# Editing a minibinder against an archaeal inosine/xanthosine triphosphatase

## The starting design

The starting design is a 66-residue minibinder that lays one of its strands alongside a strand of its target, a probable inosine/xanthosine triphosphatase from Archaea. All structures and effects on binding described here are computed predictions, not laboratory measurements.

Target sequence: MIVAVGSTNKAKITAVRQALNDLGIGYEIKGVEVDSGVRKQPMTDNEGIEGAINRAKNAKALLKSEIGIGLEGSVQETDYGMMLSGWVAVVDNYGRIGLASHERVMLPEKVAERLRKGEELGPVMDSITGLKDIKQDSGTVGILTKGTLNRDESFRLATIAAFARIISKEYYE

Starting binder sequence: ESLLEAIIEALEEAMEEGDDDDEFVRIVVPYGNRRVVIEVFREDAQSFLEELREALAEERRERRAQ

Modelled complex:
């Protein structure tokens, strides 16, 4: 099975590989940089979902794969704070779209303030932690929990959940 | 030169120049006014190259049949 991932971020590609292994799905994974069709820092759940779907579709089309997978981080304002999430979309050859997110974390208010001003989460987290950007989108939850949550596990679990629409299609159709 | 030929050439170069310790092979392919950036697991790179070469050969057979 050829699986196109709409990202060249190594942590995201690795999380997808781990998810496919857990599902027992045979694969050849290729990560490709694609446009999300949304702003660089999605500020709502709907923008994050749209970005993930677009990345999945664009990667699938470009590489002519059987499955496209898109991963997109986003934030959502709530009355209780700005919530971080990451969305995973899975698109197949039959037009099915599976969707899931990883766990949510309330962001520090100083981080949220900078996102409201138009900064991106990755650079903001680099600024306040001194870490390199290779960990930002999938690693913010890990940073905030001092490594207690494994960043790769968040997207791995979300990818497994996003496959529900495909592997359990009888409940959706 | 097709996008497929450009990807093959870039992949061959990346495999020859790459560090064997890198888990990934990164391919940057200039094509027209855009760039196509692909990341593959190093353990899959040879298989990918073989698939691309087969696709190119089929594309060339189809062109000659026209």
């Amino acid at each position: 099975m050829i699986v196109a991932v709409g990202s060249t971020n190594k942590a995201k590609i690795t999380a997808v590989r781990q998810a496919l292994n857990d599902l027992g799905i045979g694969y050849e994974i290729k990560g490709v940089e694609v446009d999300s069709g949304v702003r660089k820092q999605p500020m709502t759940d709907n923008e994050g979902i749209e970005g993930a779907i677009n990345r999945a579709k664009n990667a699938k089309a470009l590489l002519k794969s059987e499955i496209g997978i898109g991963l997109e981080g986003s934030v959502q304002e709530t009355d209780y704070g700005m919530m971080l999430s990451g969305w995973v979309a899975v698109v197949d050859n039959y037009g099915r779209i599976g969707l899931a997110s990883h766990e949510r974390v309330m962001l520090p208010e100083k981080v949220a303030e900078r996102l409201r001003k138009g900064e991106e989460l990755g650079p903001v987290m680099d600024s306040i932690t001194g870490l390199k950007d290779i960990k930002q989108d999938s690693g913010t939850v890990g940073i905030l929990t001092k490594g207690t949550l494994n960043r790769d596990e968040s997207f791995r679990l979300a990818t497994i959940a996003a496959f529900a629409r495909i592997i359990s299609k009888e409940y959706y159709e | 030169e097709s996008l497929l030929e450009a990807i093959i050439e870039a992949l061959e170069e990346a495999m020859e120049e790459g560090d064997d310790d890198d888990e990934f092979v990164r391919i940057v392919v200039p094509y027209g006014n855009r760039r196509v950036v692909i990341e593959v697991f190093r353990e899959d790179a040879q298989s990918f190259l073989e698939e691309l070469r087969e696709a190119l050969a089929e594309e060339r057979r189809e062109r000659r049949a026209q």

In the binder's second strand, V37 and E39 make backbone hydrogen bonds with target E33 and G31, and both touch target T8. Binder I38 rests on target V32, and binder V40 on target K30. Two binder phenylalanines cover a target helix: F24 meets target K10 and I13, while F41 meets target I13 and R17.

From the binder's second helix, E43 forms a salt bridge with target R17, S47 hydrogen-bonds to target E28, and F48 lies against target K30. Binder E51 pairs with that same lysine but also sits near the like charge of target E28.

Each trial edits the best design so far, called the parent, and is compared with it.

## Trial 1: F24M+V40E+F48I

For the F24M+V40E+F48I variant, the predicted strength of binding shrinks sharply. In the parent, F24 covers target K10 and I13, while V40 and F48 lie against target K30. The variant has no reliable docked arrangement, so its contacts cannot be read. Removing two rings and charging a packed position may cost too much nonpolar contact, though no single edit can be blamed. The parent stays.

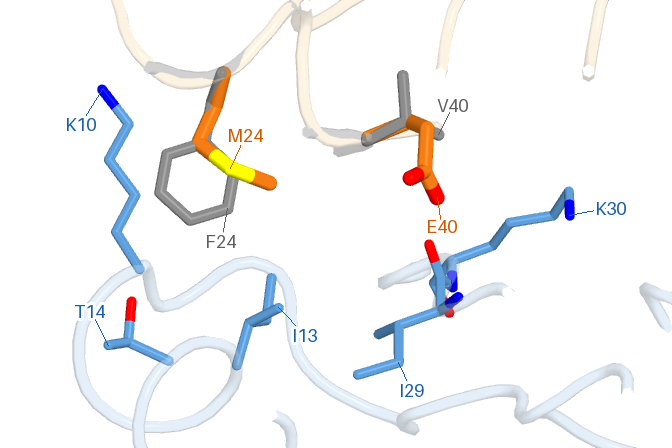
F24M+V40E laid onto the parent's pose, with old side chains in gray, new ones in orange, and target K10, I13, T14, I29 and K30 in blue. The close-ups each come from a single predicted structure, whose polar contacts are dashed; the text goes by what most predictions agree on, which may be fewer bonds.

## Trial 2: R26K+E51L

What R26K+E51L does to predicted binding is weaken it. Binder position 26 has no lasting contact with either side chain. L51 escapes the repulsion from target E28, but gives up the salt bridge to target K30 and only grazes target I2 and E28. That may be a poor trade, even with a new salt bridge between binder R34 and target D35. Neither edit is kept.

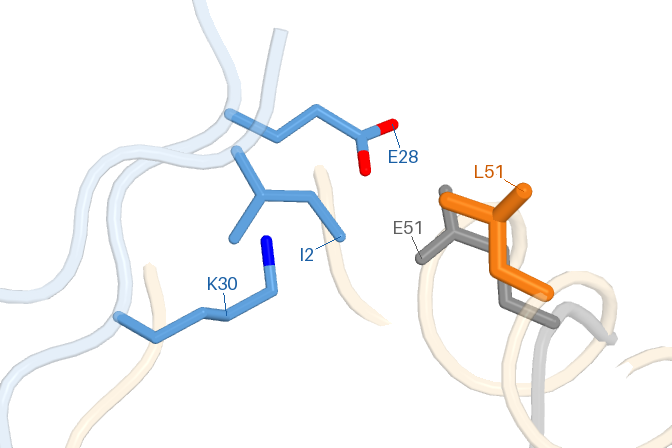
E51L with target I2, E28 and K30.

## Trial 3: F48D

If the binder undergoes F48D, its complex with the target is expected to form about as readily. D48 still lies against target K30 and adds a salt bridge to it, and binder L52 now reaches that lysine too. However, the new carboxylate is close to target E28, so attraction and repulsion may cancel. The parent keeps F48.

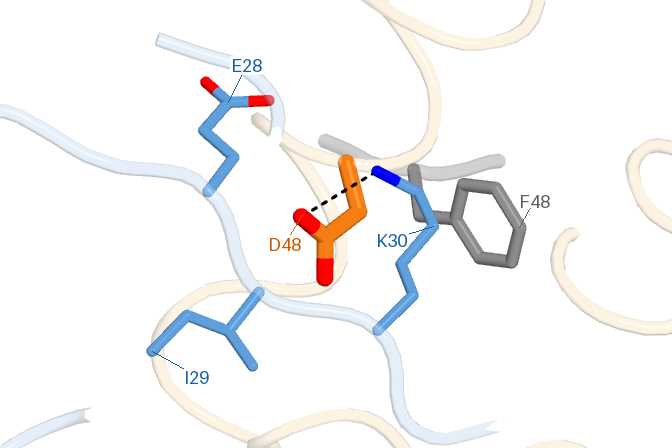
F48D with target E28, I29 and K30.

## Trial 4: V40Q+F41D+E51D

Introducing V40Q+F41D+E51D greatly decreases the binder's predicted affinity. The parent uses V40 and E51 to hold target K30, and F41 to cover target I13 and R17. The variant cannot be placed with confidence. Turning two neighbouring hydrophobic strand residues polar is a likely cause, but shortening the acid at 51 could also matter. The edits are dropped.

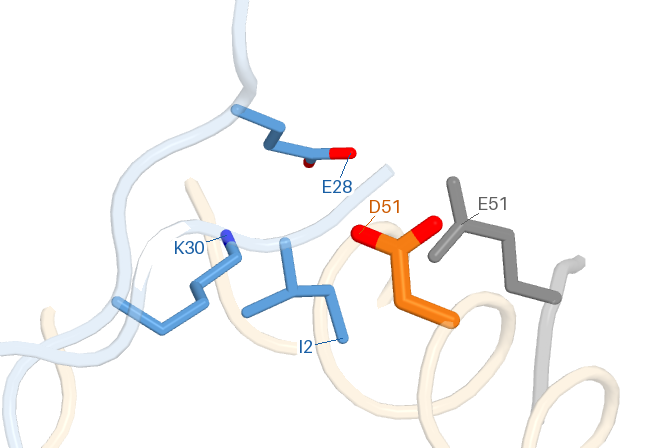
E51D with target I2, E28 and K30.

## Trial 5: F48Y

The modelled interface after F48Y is plausibly more stable. Y48 rests on target K30 as F48 does. An aromatic face suits the hydrocarbon stem of a lysine, and a hydroxyl may be comfortable in these charged surroundings, but the contacts themselves do not explain the gain. F48Y is carried forward.

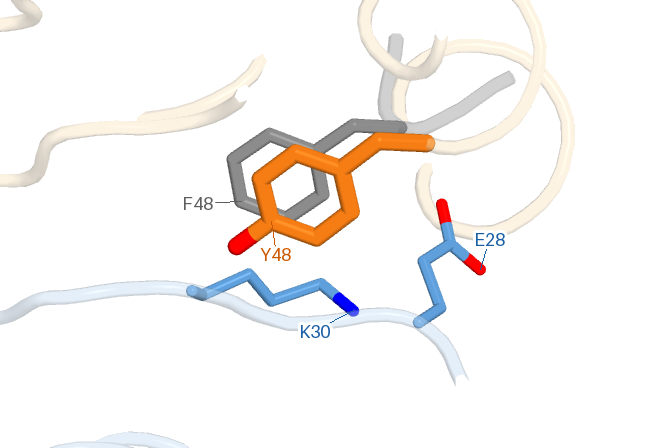
F48Y with target E28 and K30.

## Trial 6: F24M+E51N

For the F24M+E51N variant, the computed strength of binding shrinks. N51 replaces repulsion from target E28 with a hydrogen bond, and binder E23 gains a salt bridge to target K10, both apparently helpful. M24 still touches target K10 and I13, although a flexible chain may cover them less well than a flat ring. The two effects cannot be separated, and the parent stays.

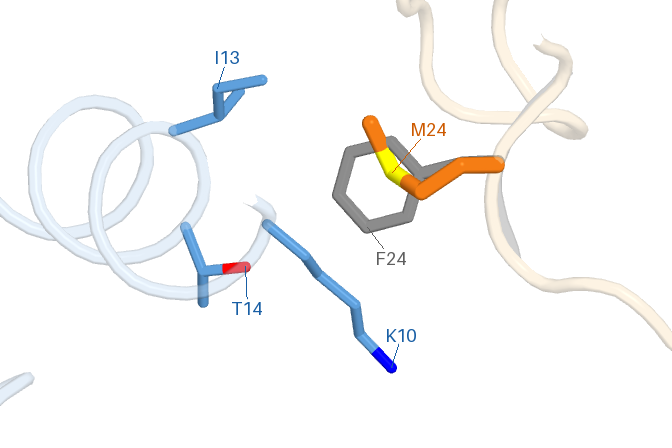
F24M with target K10, I13 and T14.

## Trial 7: L3V+R35M

What L3V+R35M does to modelled binding is weaken it. Binder L3 brushes target L62 and binder R35 brushes target E33, and neither replacement holds a contact. Elsewhere, binder Y31 meets target L62 and binder R34 pairs with target D35. The light contacts lost explain little, though valine's poor fit to helices may contribute. Both edits are discarded.

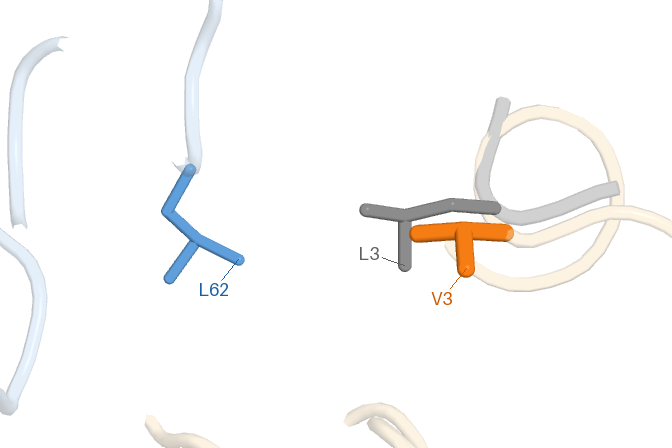
L3V with target L62.

## Trial 8: D22E+S47Y

With D22E+S47Y, the complex is predicted to form less readily. Binder D22 lightly touches target K10, and the longer E22 loses that contact. Y47 leans on target E28, which S47 only skims in this parent. A bulky ring may gain little beside a carboxylate, but either edit could be responsible. The parent is unchanged.

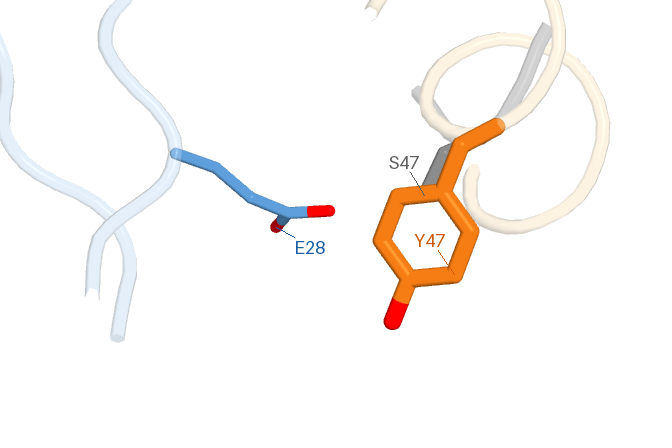
S47Y with target E28.

## Trial 9: D44E

Introducing D44E decreases the binder's predicted affinity. D44 has no persistent partner, whereas E44 lies against target E28, hydrogen-bonds to the backbone of target I29 and forms a salt bridge with target K30. These added contacts do not explain the loss, a reminder that a busier interface need not be a better one. The parent keeps D44.

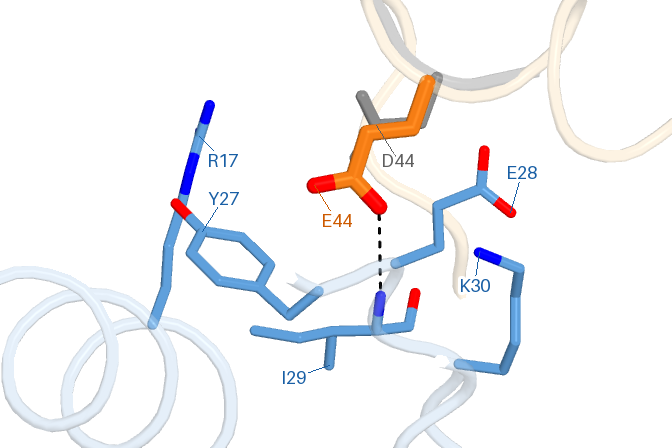
D44E with target R17, Y27, E28, I29 and K30.

## Trial 10: F24R+S47H

The modelled interface after F24R+S47H is plausibly far less stable. In the parent, F24 covers target K10 and I13, while S47 hardly reaches target E28. No dependable pose emerges for the variant. Arginine would bring a positive charge up to a lysine and a hydrophobic residue, making F24R the likelier cause, though it is not isolated. Neither edit is kept.

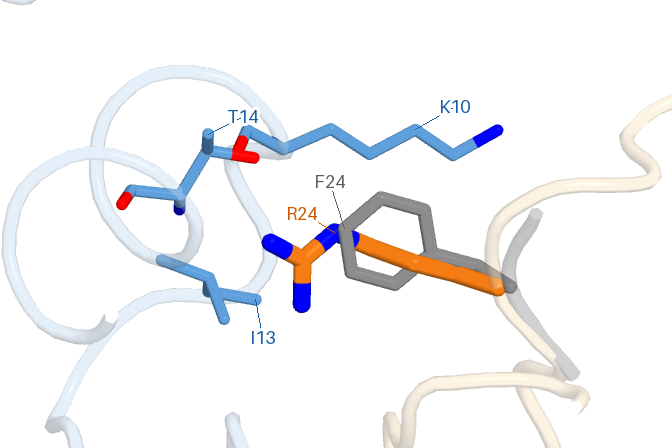
F24R laid onto the parent's pose, with target K10, I13 and T14.

## Trial 11: F24N+V37N+E43W

For the F24N+V37N+E43W variant, predicted binding strength falls steeply. The edits strike three parent contacts: F24 on target K10 and I13, V37 beside target T8 and E33, and the salt bridge from E43 to target R17. The variant's placement is uncertain. Asparagine offers little nonpolar surface and tryptophan cannot form a salt bridge, so all three edits may contribute. The parent stays.

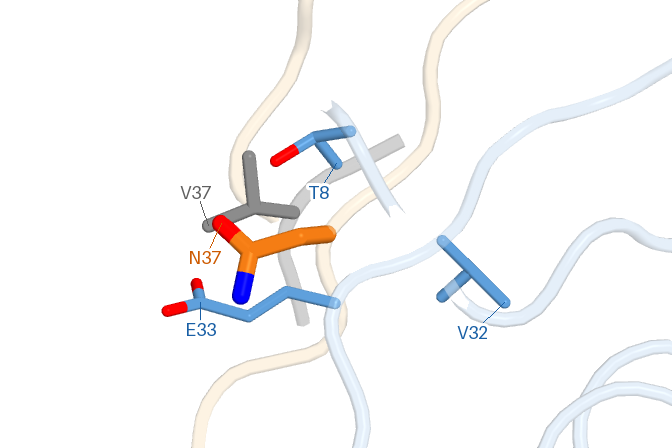
V37N laid onto the parent's pose, with target T8, V32 and E33.

## Trial 12: V37K

What V37K does to computed binding is weaken it. K37 keeps the backbone hydrogen bond with target E33 and adds packing and a salt bridge there, but loses valine's contact with target T8. Beta-branched valine favors strand geometry, which may be worth more here than an ion pair. V37 remains.

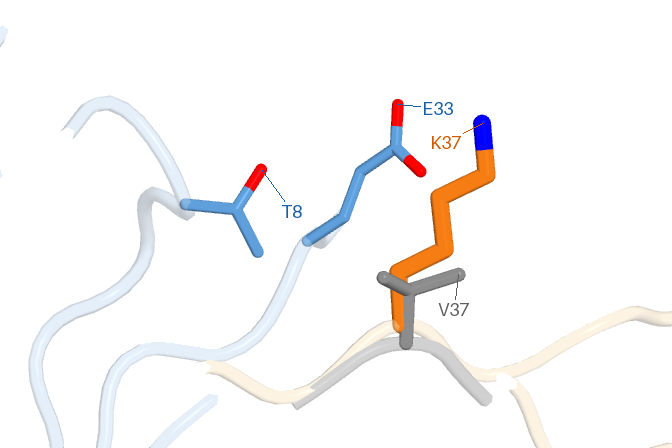
V37K with target T8 and E33.

## Trial 13: E51Y+A55R

If the binder undergoes E51Y+A55R, the complex is expected to form more readily. In this parent, E51 sits near target E28 without its original salt bridge to target K30. Y51 removes that repulsion and settles against hydrophobic target I2. A55 has no regular contact, and R55 approaches the like charge of target K64. The tyrosine therefore looks more useful, but neither edit is tested alone. Both are carried forward.

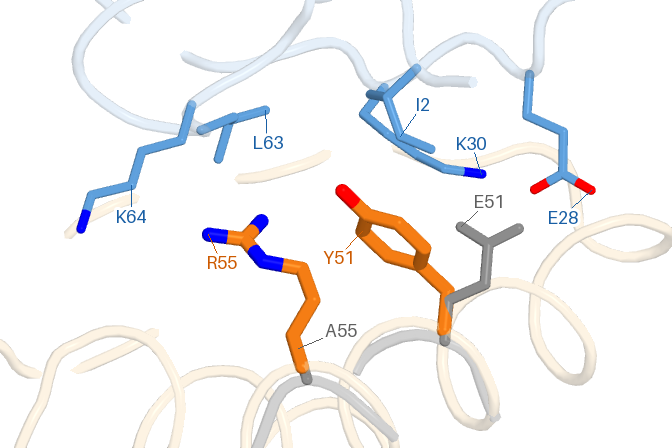
E51Y+A55R with target I2, E28, K30, L63 and K64.

## Trial 14: V40Y

Introducing V40Y greatly decreases predicted affinity. Binder V40 sits against target K30 within the paired strand, and with tyrosine there the binder finds no convincing position. This single edit shows that the site is sensitive, perhaps because a large ring has no room when the strands lie together. V40 remains.

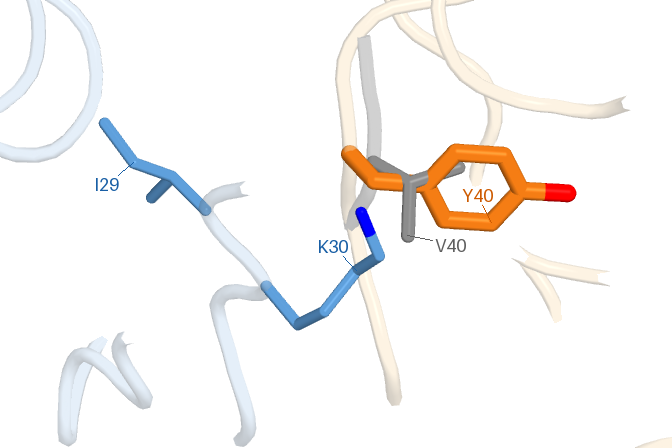
V40Y with target I29 and K30.

## Trial 15: G18S+E39Q+D44E

The modelled interface after G18S+E39Q+D44E is plausibly more stable. Binder loop position 18 has no lasting target contact before or after. Q39 keeps the backbone pairing with target G31 and the contact with target T8, while adding packing against target I13 and a hydrogen bond to the T8 backbone. Its amide can donate a hydrogen bond, which a charged glutamate cannot.

Like D44 in this parent, E44 lies near target E28, but it also reaches the backbone of target I29 and the charge of target K30. D44E alone is unfavorable in trial 9, which points toward E39Q, although the parent differs and the credit cannot be assigned. All three edits are carried forward.

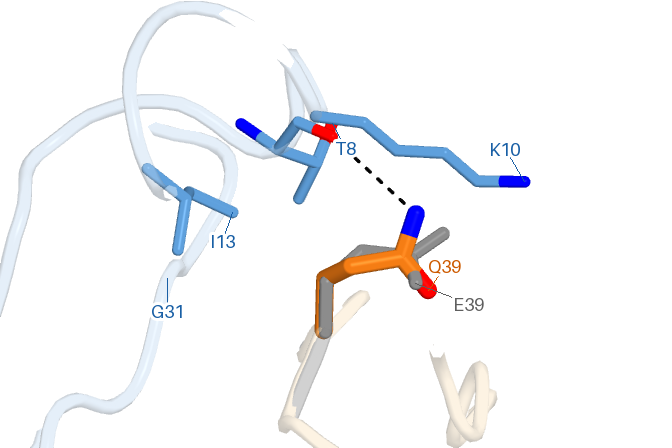
E39Q with target T8, K10, I13 and G31.

## Trial 16: I7L+V37K+E62A

For the I7L+V37K+E62A variant, the predicted strength of binding shrinks. Binder L7 loses the faint touch of I7 on target L63, and binder position 62 has no steady partner either way. K37 again forms a salt bridge with target E33, while binder Y31 and V36 gain contact with target L62. Trial 12 makes V37K a suspect, without clearing the others. The parent stays.

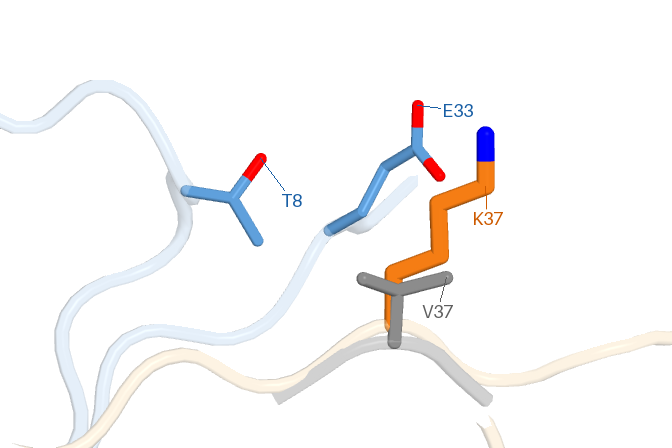
V37K with target T8 and E33.

## Trial 17: V37K

What V37K alone does to this parent's predicted binding is weaken it. The backbone hydrogen bond to target E33 persists, the salt bridge to it appears again, and binder Y31 meets target L62. Here valine has no contact with target T8 to lose, so the contacts leave the result unexplained. Valine's preference for strands would fit all three V37K trials. The edit is not kept.

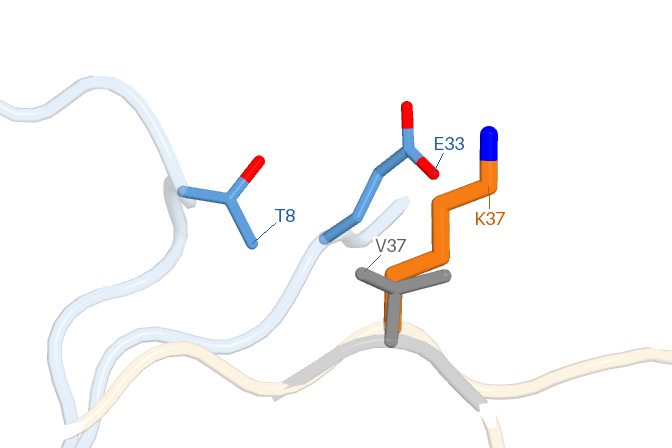
V37K beside target T8 and E33.

## The final design

The best design comes from trial 15 and carries G18S+E39Q+D44E+F48Y+E51Y+A55R. It is predicted to bind far better than the starting design, and its interface is modelled with confidence.

Final binder sequence: ESLLEAIIEALEEAMEESDDDDEFVRIVVPYGNRRVVIQVFREEAQSYLEYLRERLAEERRERRAQ

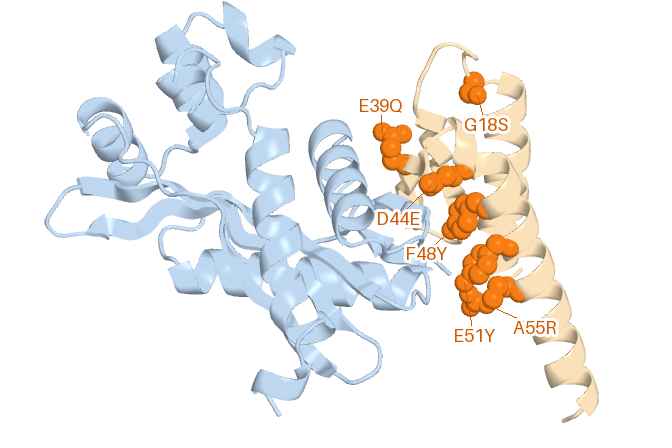
The whole final complex, with the target in pale blue, the binder in pale orange, and side chains that differ from the start as orange spheres.

## What this target wants from a binder

The predictions favor a binder strand whose positions 37 and 39 pair with the backbones of target E33 and G31. They prefer valine to lysine at 37 and a compact nonpolar residue at 40, against target K30. The best design also has I38 on target V32 and a neutral amide at 39 reaching the backbone of target T8.

Over target K10, I13 and R17, the predictions favor keeping binder F24 and F41, although these are only ever changed alongside other edits. Binder D22 and E43 flank the rings with salt bridges to target K10 and R17. On the binder's second helix, tyrosine is favored at 48, against target K30, and probably at 51, against target I2.

The changes to avoid are a bulky ring at binder position 40 and, less certainly, polar or charged residues at 24, 40 and 41. Acids near target K30 need care because target E28 lies close by. A new salt bridge is not enough to justify an edit: F48D, D44E and V37K each add one, and none improves predicted binding on its own.